# Fitting a nanobody to a Syntrophomonas carrier-like protein

How can a binder cover exposed hydrocarbon while satisfying the polar groups around it? That is the problem posed by this site on a putative Se/S carrier protein-like domain-containing protein from Syntrophomonas, where nonpolar side chains lie among acids and amides. Every structure and outcome here reflects a computer model's judgment, not an experiment.

Target, possibly one domain of the protein: MSNELLRSNNYALLTFASTSHALKAEKLLKSRQADFLVIPTLREISTSCGLSIKIAPANLLDYYNYLSGNKVLIEGTYQVAKEGKKNRVEQIQV

Starting nanobody: QVQLQESGGGLVQAGGSLRVSCAASGRIIEIYVMAWFRQAPGKEREFLAAMDSDGTTNYGDSVRGRFTISRDYAKNSVDLQLDGLRPEDTAVYYCAALISYRDGGKRVPRIYWGQGTQVTVSS

Predicted starting complex, target first:
């Protein structure tokens, strides 16, 4: 489960308004046994909080809806693809 | 620029089946994920199923084993086959998708929502 996500070159990334919101997101996702990783926010992203949540693309819409509905302040949502030695990072408009 | 349109909703008796469909149209570069949600009056919007561009699927716990998502990549559409329907499945069913389009030479990924299709299951 998380091992496949750890190795993924194609994923979604959620950033948060504060560490408090990132921790709330982690707790909520754990409570429903979601498949996610907490990682340092990528250097390519300007952010208020250095913690991000990495998820598989197939889960993005589910998890985004769930966190938003539970009042987590998501700062940004990104599609990330590893292209050679660089990441292509595109902000998703919500 | 991009629109999602659901269809296939209606009235069906308990134990019956129904197929809802969602088509994406407009200036589309890539569809990364298509998904189905539902919302009954007074309840929170509930995730049902999703499929990404690789064919990877995920299902909500309440519908696993009863609902099946499929995509037609040529038609930019996603279907949800609803089997074993119960009155509790009565809701508006919404399509959602992560789709990129080109705007002024720029690739822009965005989450889109359809307007919904009503499914009513009578006892």

Numbering is sequential along each chain, not by an antibody scheme. Initially, the binder's Val33, Ala35, Phe37 and Ile111 gather around Leu61 on a target helix, while framework Arg45 hydrogen-bonds to target Asn65. In the binder's CDR3 loop, Pro109 and Ile111 form backbone hydrogen bonds with Gln93 in the target's tail.

Each variant changes the working design, the best binder so far, and is carried forward only where stated.

## The helix and the tail

What happens on changing valine 33 to glycine and aspartate 52 to glutamate?

Prediction: The variant underperforms badly in silico. Binder Val33 lay against target Leu61, and Asp52 against target Ala58, but the variant cannot be placed reliably. Lost nonpolar cover or a poorly fitting longer acid could be responsible.

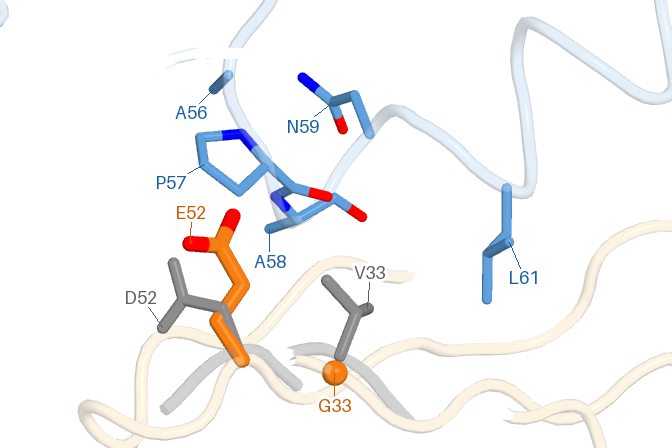
Aspartate 52 to glutamate and valine 33 to glycine, overlaid on the earlier pose near target Ala58 and Leu61, with old side chains gray, new ones orange and target residues blue. Only one of the repeated predictions is pictured each time, with dashes for its possible hydrogen bonds; the text goes by what most predictions agree on, which may be fewer bonds.

What about aspartate 52 to serine with arginine 110 to lysine?

Prediction: This pair underperforms by a wide margin. Binder Ser52 still meets target Ala58, whereas Lys110 only grazes target Gln93, where arginine rested. Either that looser contact or the missing charge at 52 might matter.

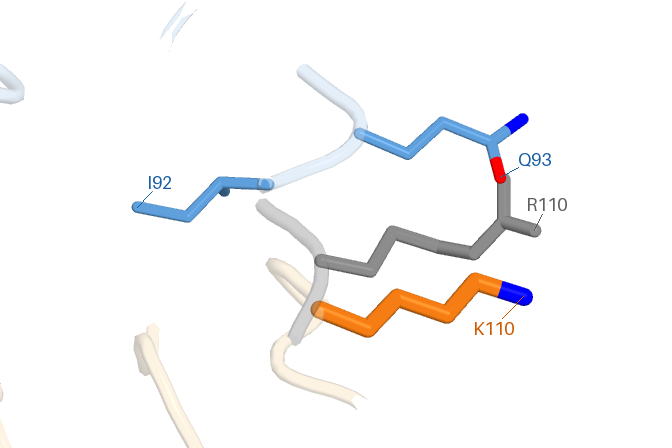
Arginine 110 to lysine, beside target Ile92 and Gln93.

How does the design respond to glutamate 30 to arginine and proline 109 to leucine?

Prediction: It outperforms the start in silico and becomes the working design. Binder Leu109 keeps proline's contacts with target Glu90, Ile92 and Gln93 and also reaches Gln79, although binder Ile111 loses target Val94. Position 30 has no stable contact either way. Leucine's longer nonpolar reach is a plausible cause, but the charge reversal may contribute.

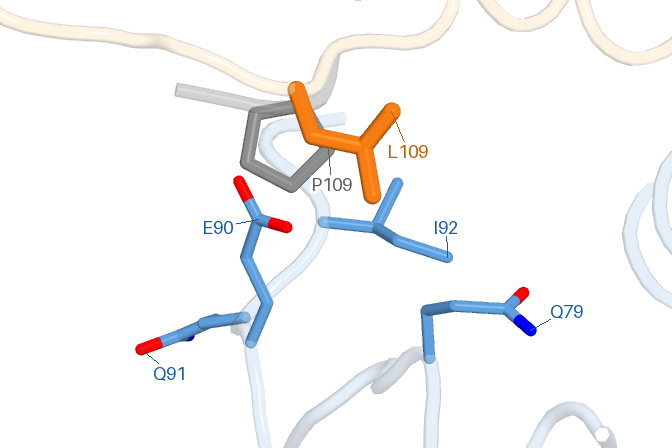
Proline 109 to leucine, among target Gln79, Glu90 and Ile92.

What follows from arginine 30 to glutamate with leucine 109 to threonine?

Prediction: The variant strongly underperforms. The pose shifts, and neither new residue holds a target contact, so the backbone bond from 109 to target Gln93 disappears. Binder Ala35, Phe37 and Arg45 also lose contacts on the helix. Short, polar threonine may be a poor substitute for leucine against target Ile92.

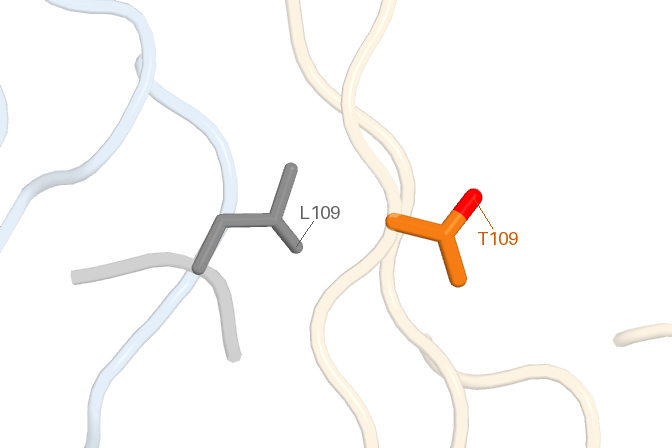
Leucine 109 to threonine, with the old binder overlaid on the new pose.

## CDR3 and its neighbours

How do leucine 98 to proline, serine 100 to alanine and isoleucine 111 to valine fare together?

Prediction: They outperform the working design, and all are kept. Binder Val111 retains target Leu61 and the Gln93 backbone bond, trading Ile92 for Val94. Binder Pro98 merely brushes target Leu60, Leu61 and Ile92, where leucine leaned on Ile92; position 100 stays unengaged.

In CDR1, Tyr32 gains target Gln79 and a hydrogen bond to Glu90, while binder Val33 moves from target Leu61 to Pro57. Smaller side chains may let the loops settle differently, though no single change can be credited.

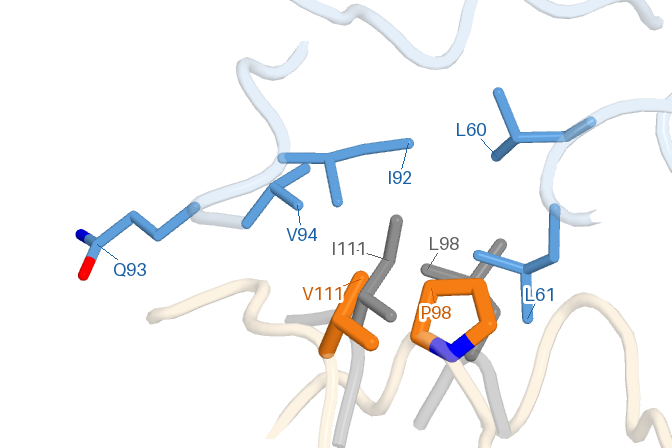
Isoleucine 111 to valine and leucine 98 to proline, near target Leu61, Ile92 and Val94.

What is the effect of aspartate 52 to valine and arginine 110 to aspartate?

Prediction: In silico, the pair underperforms severely. Position 52 still meets target Pro57 and Ala58, and 110 still meets target Gln93. However, binder Val33 loses target Pro57, and binder Asn58 loses its hydrogen bond to target Asp62. Altered charge could matter, since a new acid may be unwelcome at a site containing Asp62 and Glu90.

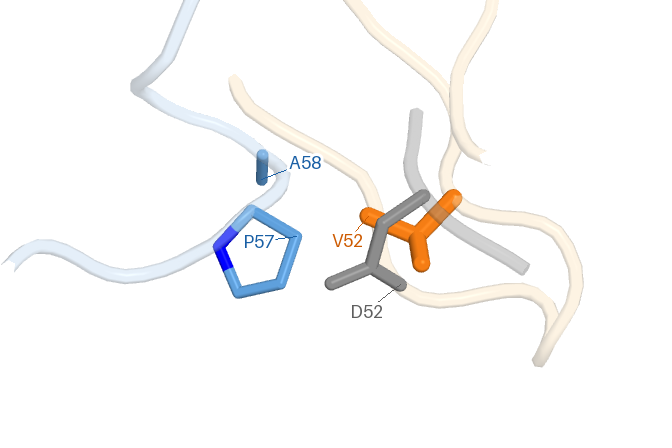
Aspartate 52 to valine, beside target Pro57 and Ala58.

What comes of threonine 56 to serine, proline 98 to leucine and leucine 109 to threonine?

Prediction: The combination falls far below the working design. Binder Ser56 loosens its contact with target Ala58, and Leu98 rests against target Ile92 again. Binder Thr109 keeps the backbone bond and hydrogen-bonds to target Glu90, but leaves Ile92. This suggests that a polar bond does not replace nonpolar cover here.

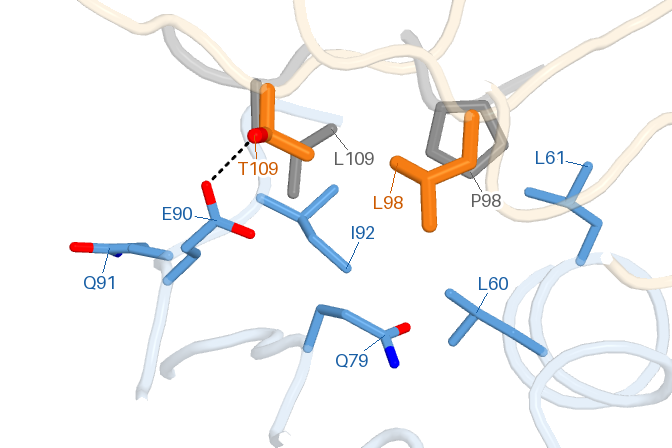
Leucine 109 to threonine and proline 98 to leucine, near target Leu60, Glu90 and Ile92.

What if the changes are alanine 97 to leucine, valine 108 to leucine and valine 111 to leucine?

Prediction: The result underperforms heavily in silico. Position 97 loses its faint touch on target Leu61, 108 grazes target Gln91 instead of Gln93, and 111 keeps its partners. New contacts include a backbone bond from binder Leu109 to target Gln91, but binder Arg45 and Arg110 lose target Asn65 and Gln93, respectively. Added bulk may disturb how the nanobody sits.

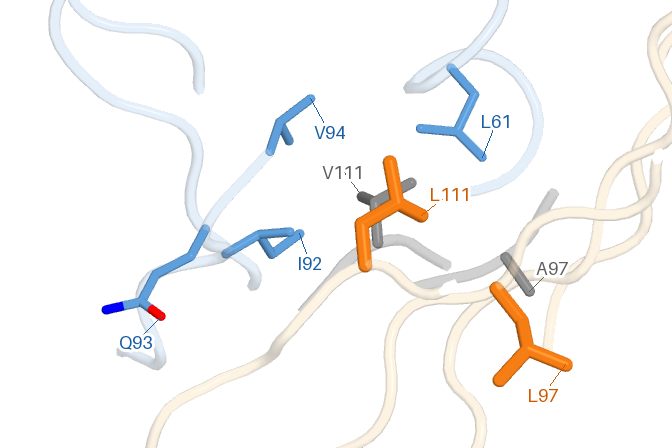
Valine 111 to leucine and alanine 97 to leucine, near target Leu61, Gln93 and Val94.

## CDR1 and CDR3 across the site

Where do valine 33 to tyrosine and leucine 109 to phenylalanine leave the design?

Prediction: It underperforms by a large margin. Binder Tyr33 extends beyond target Pro57 to Ala58, Leu60 and Leu61, hydrogen-bonding to the Leu61 backbone, and binder Phe109 adds target Gln79. Meanwhile, binder Ala35, Arg45 and Asp52 lose helix contacts. The rings appear to win their own contacts at their neighbours' expense.

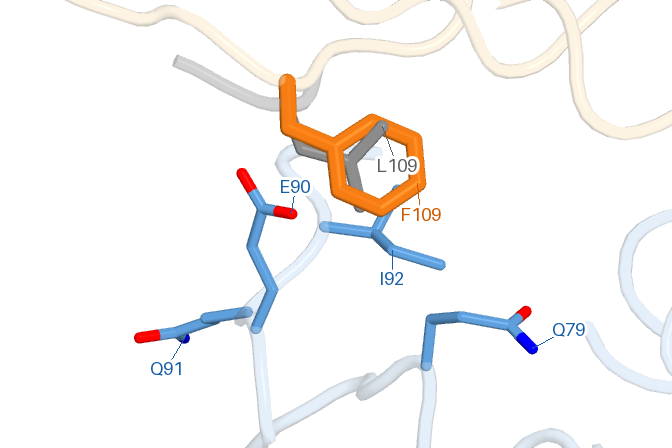
Leucine 109 to phenylalanine, among target Gln79, Glu90 and Ile92.

How about valine 33 to isoleucine, threonine 57 to proline and proline 98 to histidine?

Prediction: This set underperforms, though less steeply. Binder Ile33 exchanges target Pro57 for Ala58 and Leu61, binder position 57 stops grazing Ala58, and His98 presses against target Leu60 and Ile92. Binder Tyr32 switches its hydrogen bond from target Glu90 to Gln79. Losses in CDR2 may outweigh the gains: Asp52 leaves target Ala58, and Asn58 no longer bonds to target Asp62.

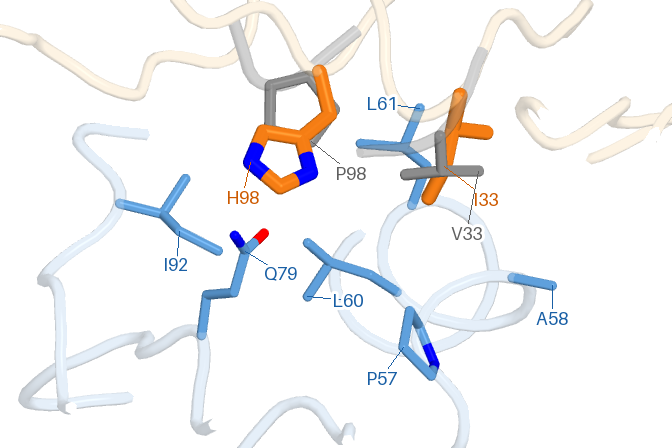
Proline 98 to histidine and valine 33 to isoleucine, near target Ala58, Leu60, Leu61 and Ile92.

What do tyrosine 101 to phenylalanine and arginine 110 to lysine do?

Prediction: The variant roughly ties in silico, so the working design stays. Neither ring at 101 engages the target steadily, and binder Lys110 preserves both the positive charge and the contact with target Gln93. That tolerance points toward serine 52 as the earlier problem, although the background differs.

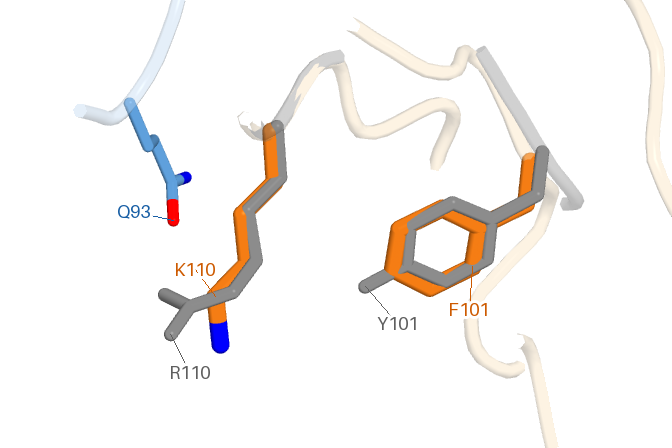
Arginine 110 to lysine and tyrosine 101 to phenylalanine, with target Gln93.

And if tyrosine 32 to leucine accompanies arginine 110 to lysine?

Prediction: Performance is again about level. Binder Leu32 still covers target Gln79 but cannot supply tyrosine's hydrogen bond to Glu90. Binder Lys110 keeps target Gln93, while Val33 loses target Pro57. The tyrosine hydroxyl seems dispensable, perhaps because water can satisfy the acid instead.

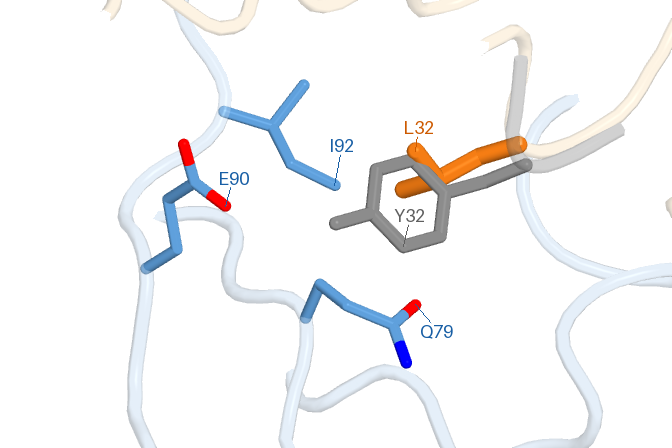
Tyrosine 32 to leucine, near target Gln79, Glu90 and Ile92.

What results from alanine 97 to phenylalanine with leucine 109 to histidine?

Prediction: These changes underperform drastically. Binder Ala97 had skimmed target Leu61, and Leu109 had covered target Glu90 and Ile92; now no dependable arrangement emerges. Crowding at 97 or polarity at 109 is plausible, but there are no contacts to confirm either.

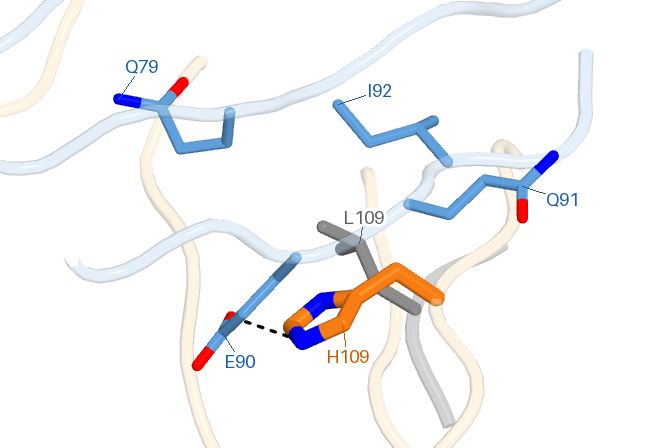
Leucine 109 to histidine, with target Gln79, Glu90 and Ile92.

How does valine 33 to tyrosine fare alongside arginine 110 to tyrosine?

Prediction: The variant greatly underperforms in silico. The original residues met target Pro57 and Gln93, respectively, but the new complex is too uncertain to interpret. Both variants bearing Tyr33 do poorly, suggesting limited room, although neither isolates it.

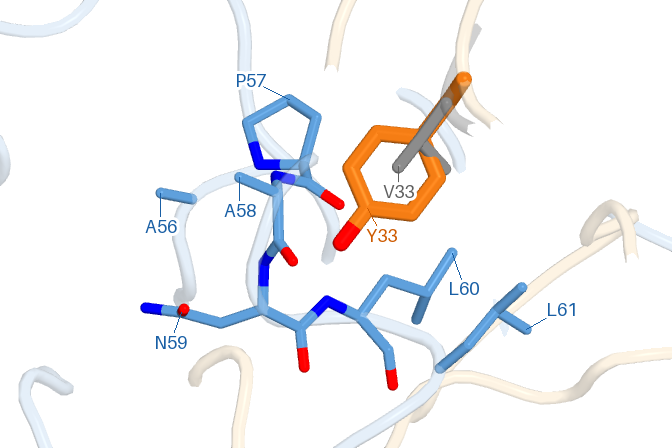
Valine 33 to tyrosine, overlaid on the earlier pose near target Pro57, Ala58 and Leu61.

## The tail and the rim

What happens with arginine 107 to histidine and valine 111 to serine?

Prediction: Together they underperform sharply. Binder His107 replaces a salt bridge to target Glu90 with a hydrogen bond. Binder Ser111 keeps its backbone bond to target Gln93 but loses Leu61 and Val94. New contacts from binder Pro98 and Leu109 to target Ile92 and Gln91 evidently do not compensate. Lost hydrocarbon at 111 is a likely cost.

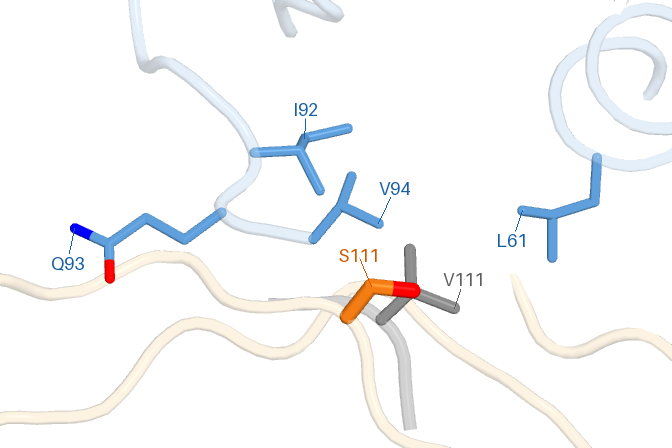
Valine 111 to serine, among target Leu61, Gln93 and Val94.

What about serine 53 to aspartate and threonine 56 to glycine, both in CDR2?

Prediction: This variant outperforms the working design in silico and replaces it. Position 53 has no lasting target contact before or after, and binder Gly56 only skims target Ala58, where threonine sat more snugly. The contacts do not explain the gain.

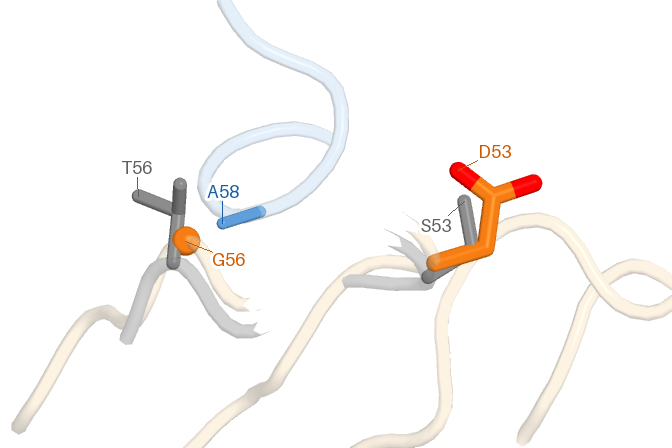
Threonine 56 to glycine and serine 53 to aspartate, with target Ala58.

How does the design take arginine 30 to serine and valine 108 to serine?

Prediction: It performs much as before. Position 30 gives up a marginal contact with target Asn10, and 108 brushes target Glu90 instead of Gln93. Such peripheral side chains probably contribute little.

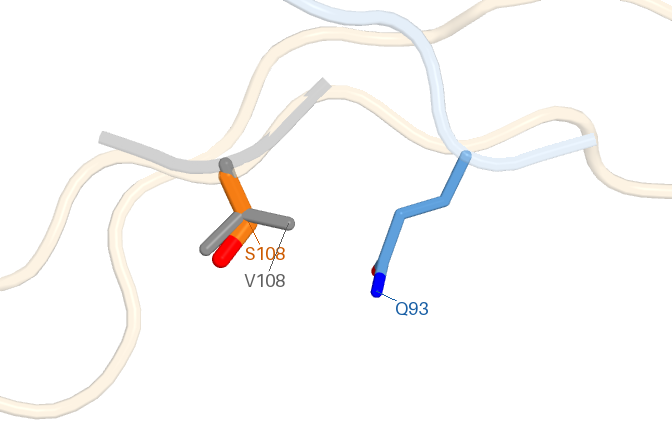
Valine 108 to serine, near target Gln93.

What follows from arginine 107 to tyrosine, leucine 109 to methionine and valine 111 to threonine?

Prediction: The outcome is essentially unchanged. Binder Tyr107 hydrogen-bonds to target Glu90 in place of the salt bridge. Binder Met109 keeps target Ile92 but not Glu90, Thr111 keeps target Val94 but not Leu61, and both preserve their backbone bonds. Threonine adds a hydrogen bond to the target's Gln93 backbone, and its methyl group may supply what serine lacked. New bonds from binder Arg30 to target Gln79, and from binder Tyr32 to the backbone of target Tyr11 and Ala12, could also compensate.

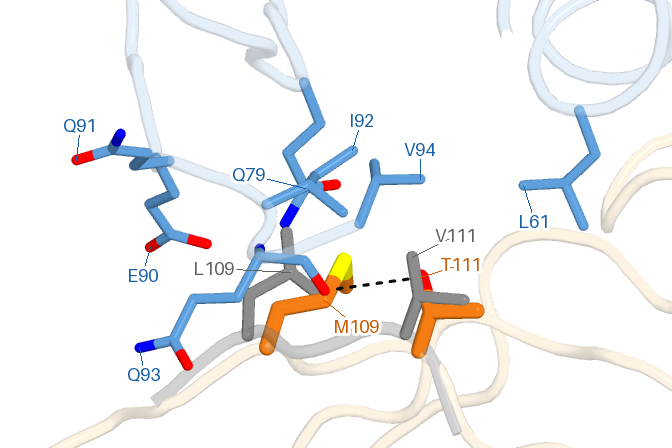
Leucine 109 to methionine and valine 111 to threonine, along target Ile92, Gln93 and Val94.

What is the effect of arginine 30 to phenylalanine, arginine 107 to proline and leucine 109 to methionine?

Prediction: In silico, this variant is about even with the working design. Binder Phe30 settles against target Gln79, Met109 again holds target Ile92 and Gln93, and Tyr32 trades its bond to target Glu90 for target Tyr11, Pro57 and Leu60. Binder Pro107 has no stable partner. Arginine's salt bridge may be worth little because target Arg88 repels it at close range.

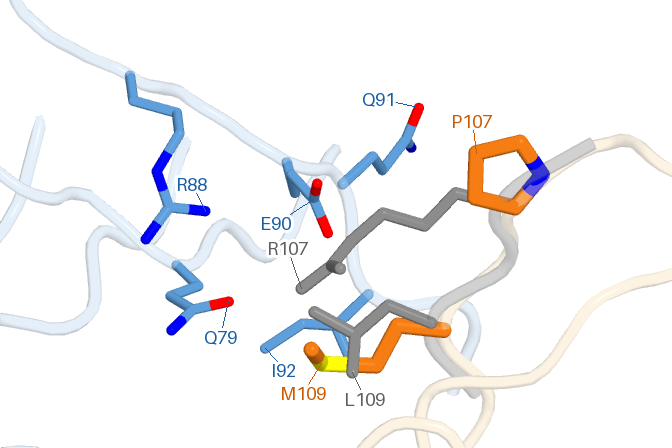
Leucine 109 to methionine and arginine 107 to proline, near target Arg88, Glu90 and Ile92.

## The whole interface

The best design carries glutamate 30 to arginine, serine 53 to aspartate, threonine 56 to glycine, leucine 98 to proline, serine 100 to alanine, proline 109 to leucine and isoleucine 111 to valine. It far outperforms the start in silico, and its interface is predicted with confidence.

Final nanobody: QVQLQESGGGLVQAGGSLRVSCAASGRIIRIYVMAWFRQAPGKEREFLAAMDDDGGTNYGDSVRGRFTISRDYAKNSVDLQLDGLRPEDTAVYYCAAPIAYRDGGKRVLRVYWGQGTQVTVSS

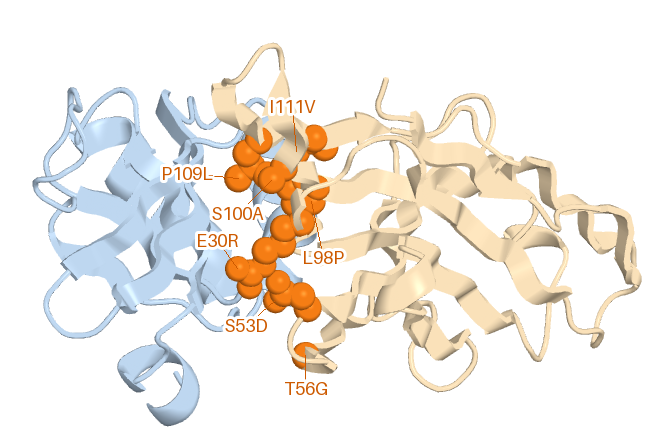
The final complex, with the target pale blue, the binder pale orange and side chains that differ from the start as orange spheres.

Along the target's tail, the predictions favor backbone pairing of binder positions 109 and 111 with Gln93, supported by nonpolar cover. Leucine or methionine at 109 suits target Ile92. Compact valine at 111 spans target Leu61 and Val94, with threonine tolerated in one combination. Arginine or lysine can serve at 110.

Along the target's helix, they favor keeping the binder's modestly sized Val33 and Ala35, aromatic Phe37 and Phe47, hydrogen-bonding Arg45 and Asn58, and acidic Asp52. Binder positions 30, 32 and 107 appear more forgiving.

Because changes come in groups, the cautions are inferences. The predictions disfavor bulk at 97, glycine or tyrosine at 33, replacing Asp52, threonine or aromatic rings at 109, losing the positive charge at 110, and serine at 111. They favor a binder that holds helix and tail together over one that adds contacts while giving up its framework's hold on the helix.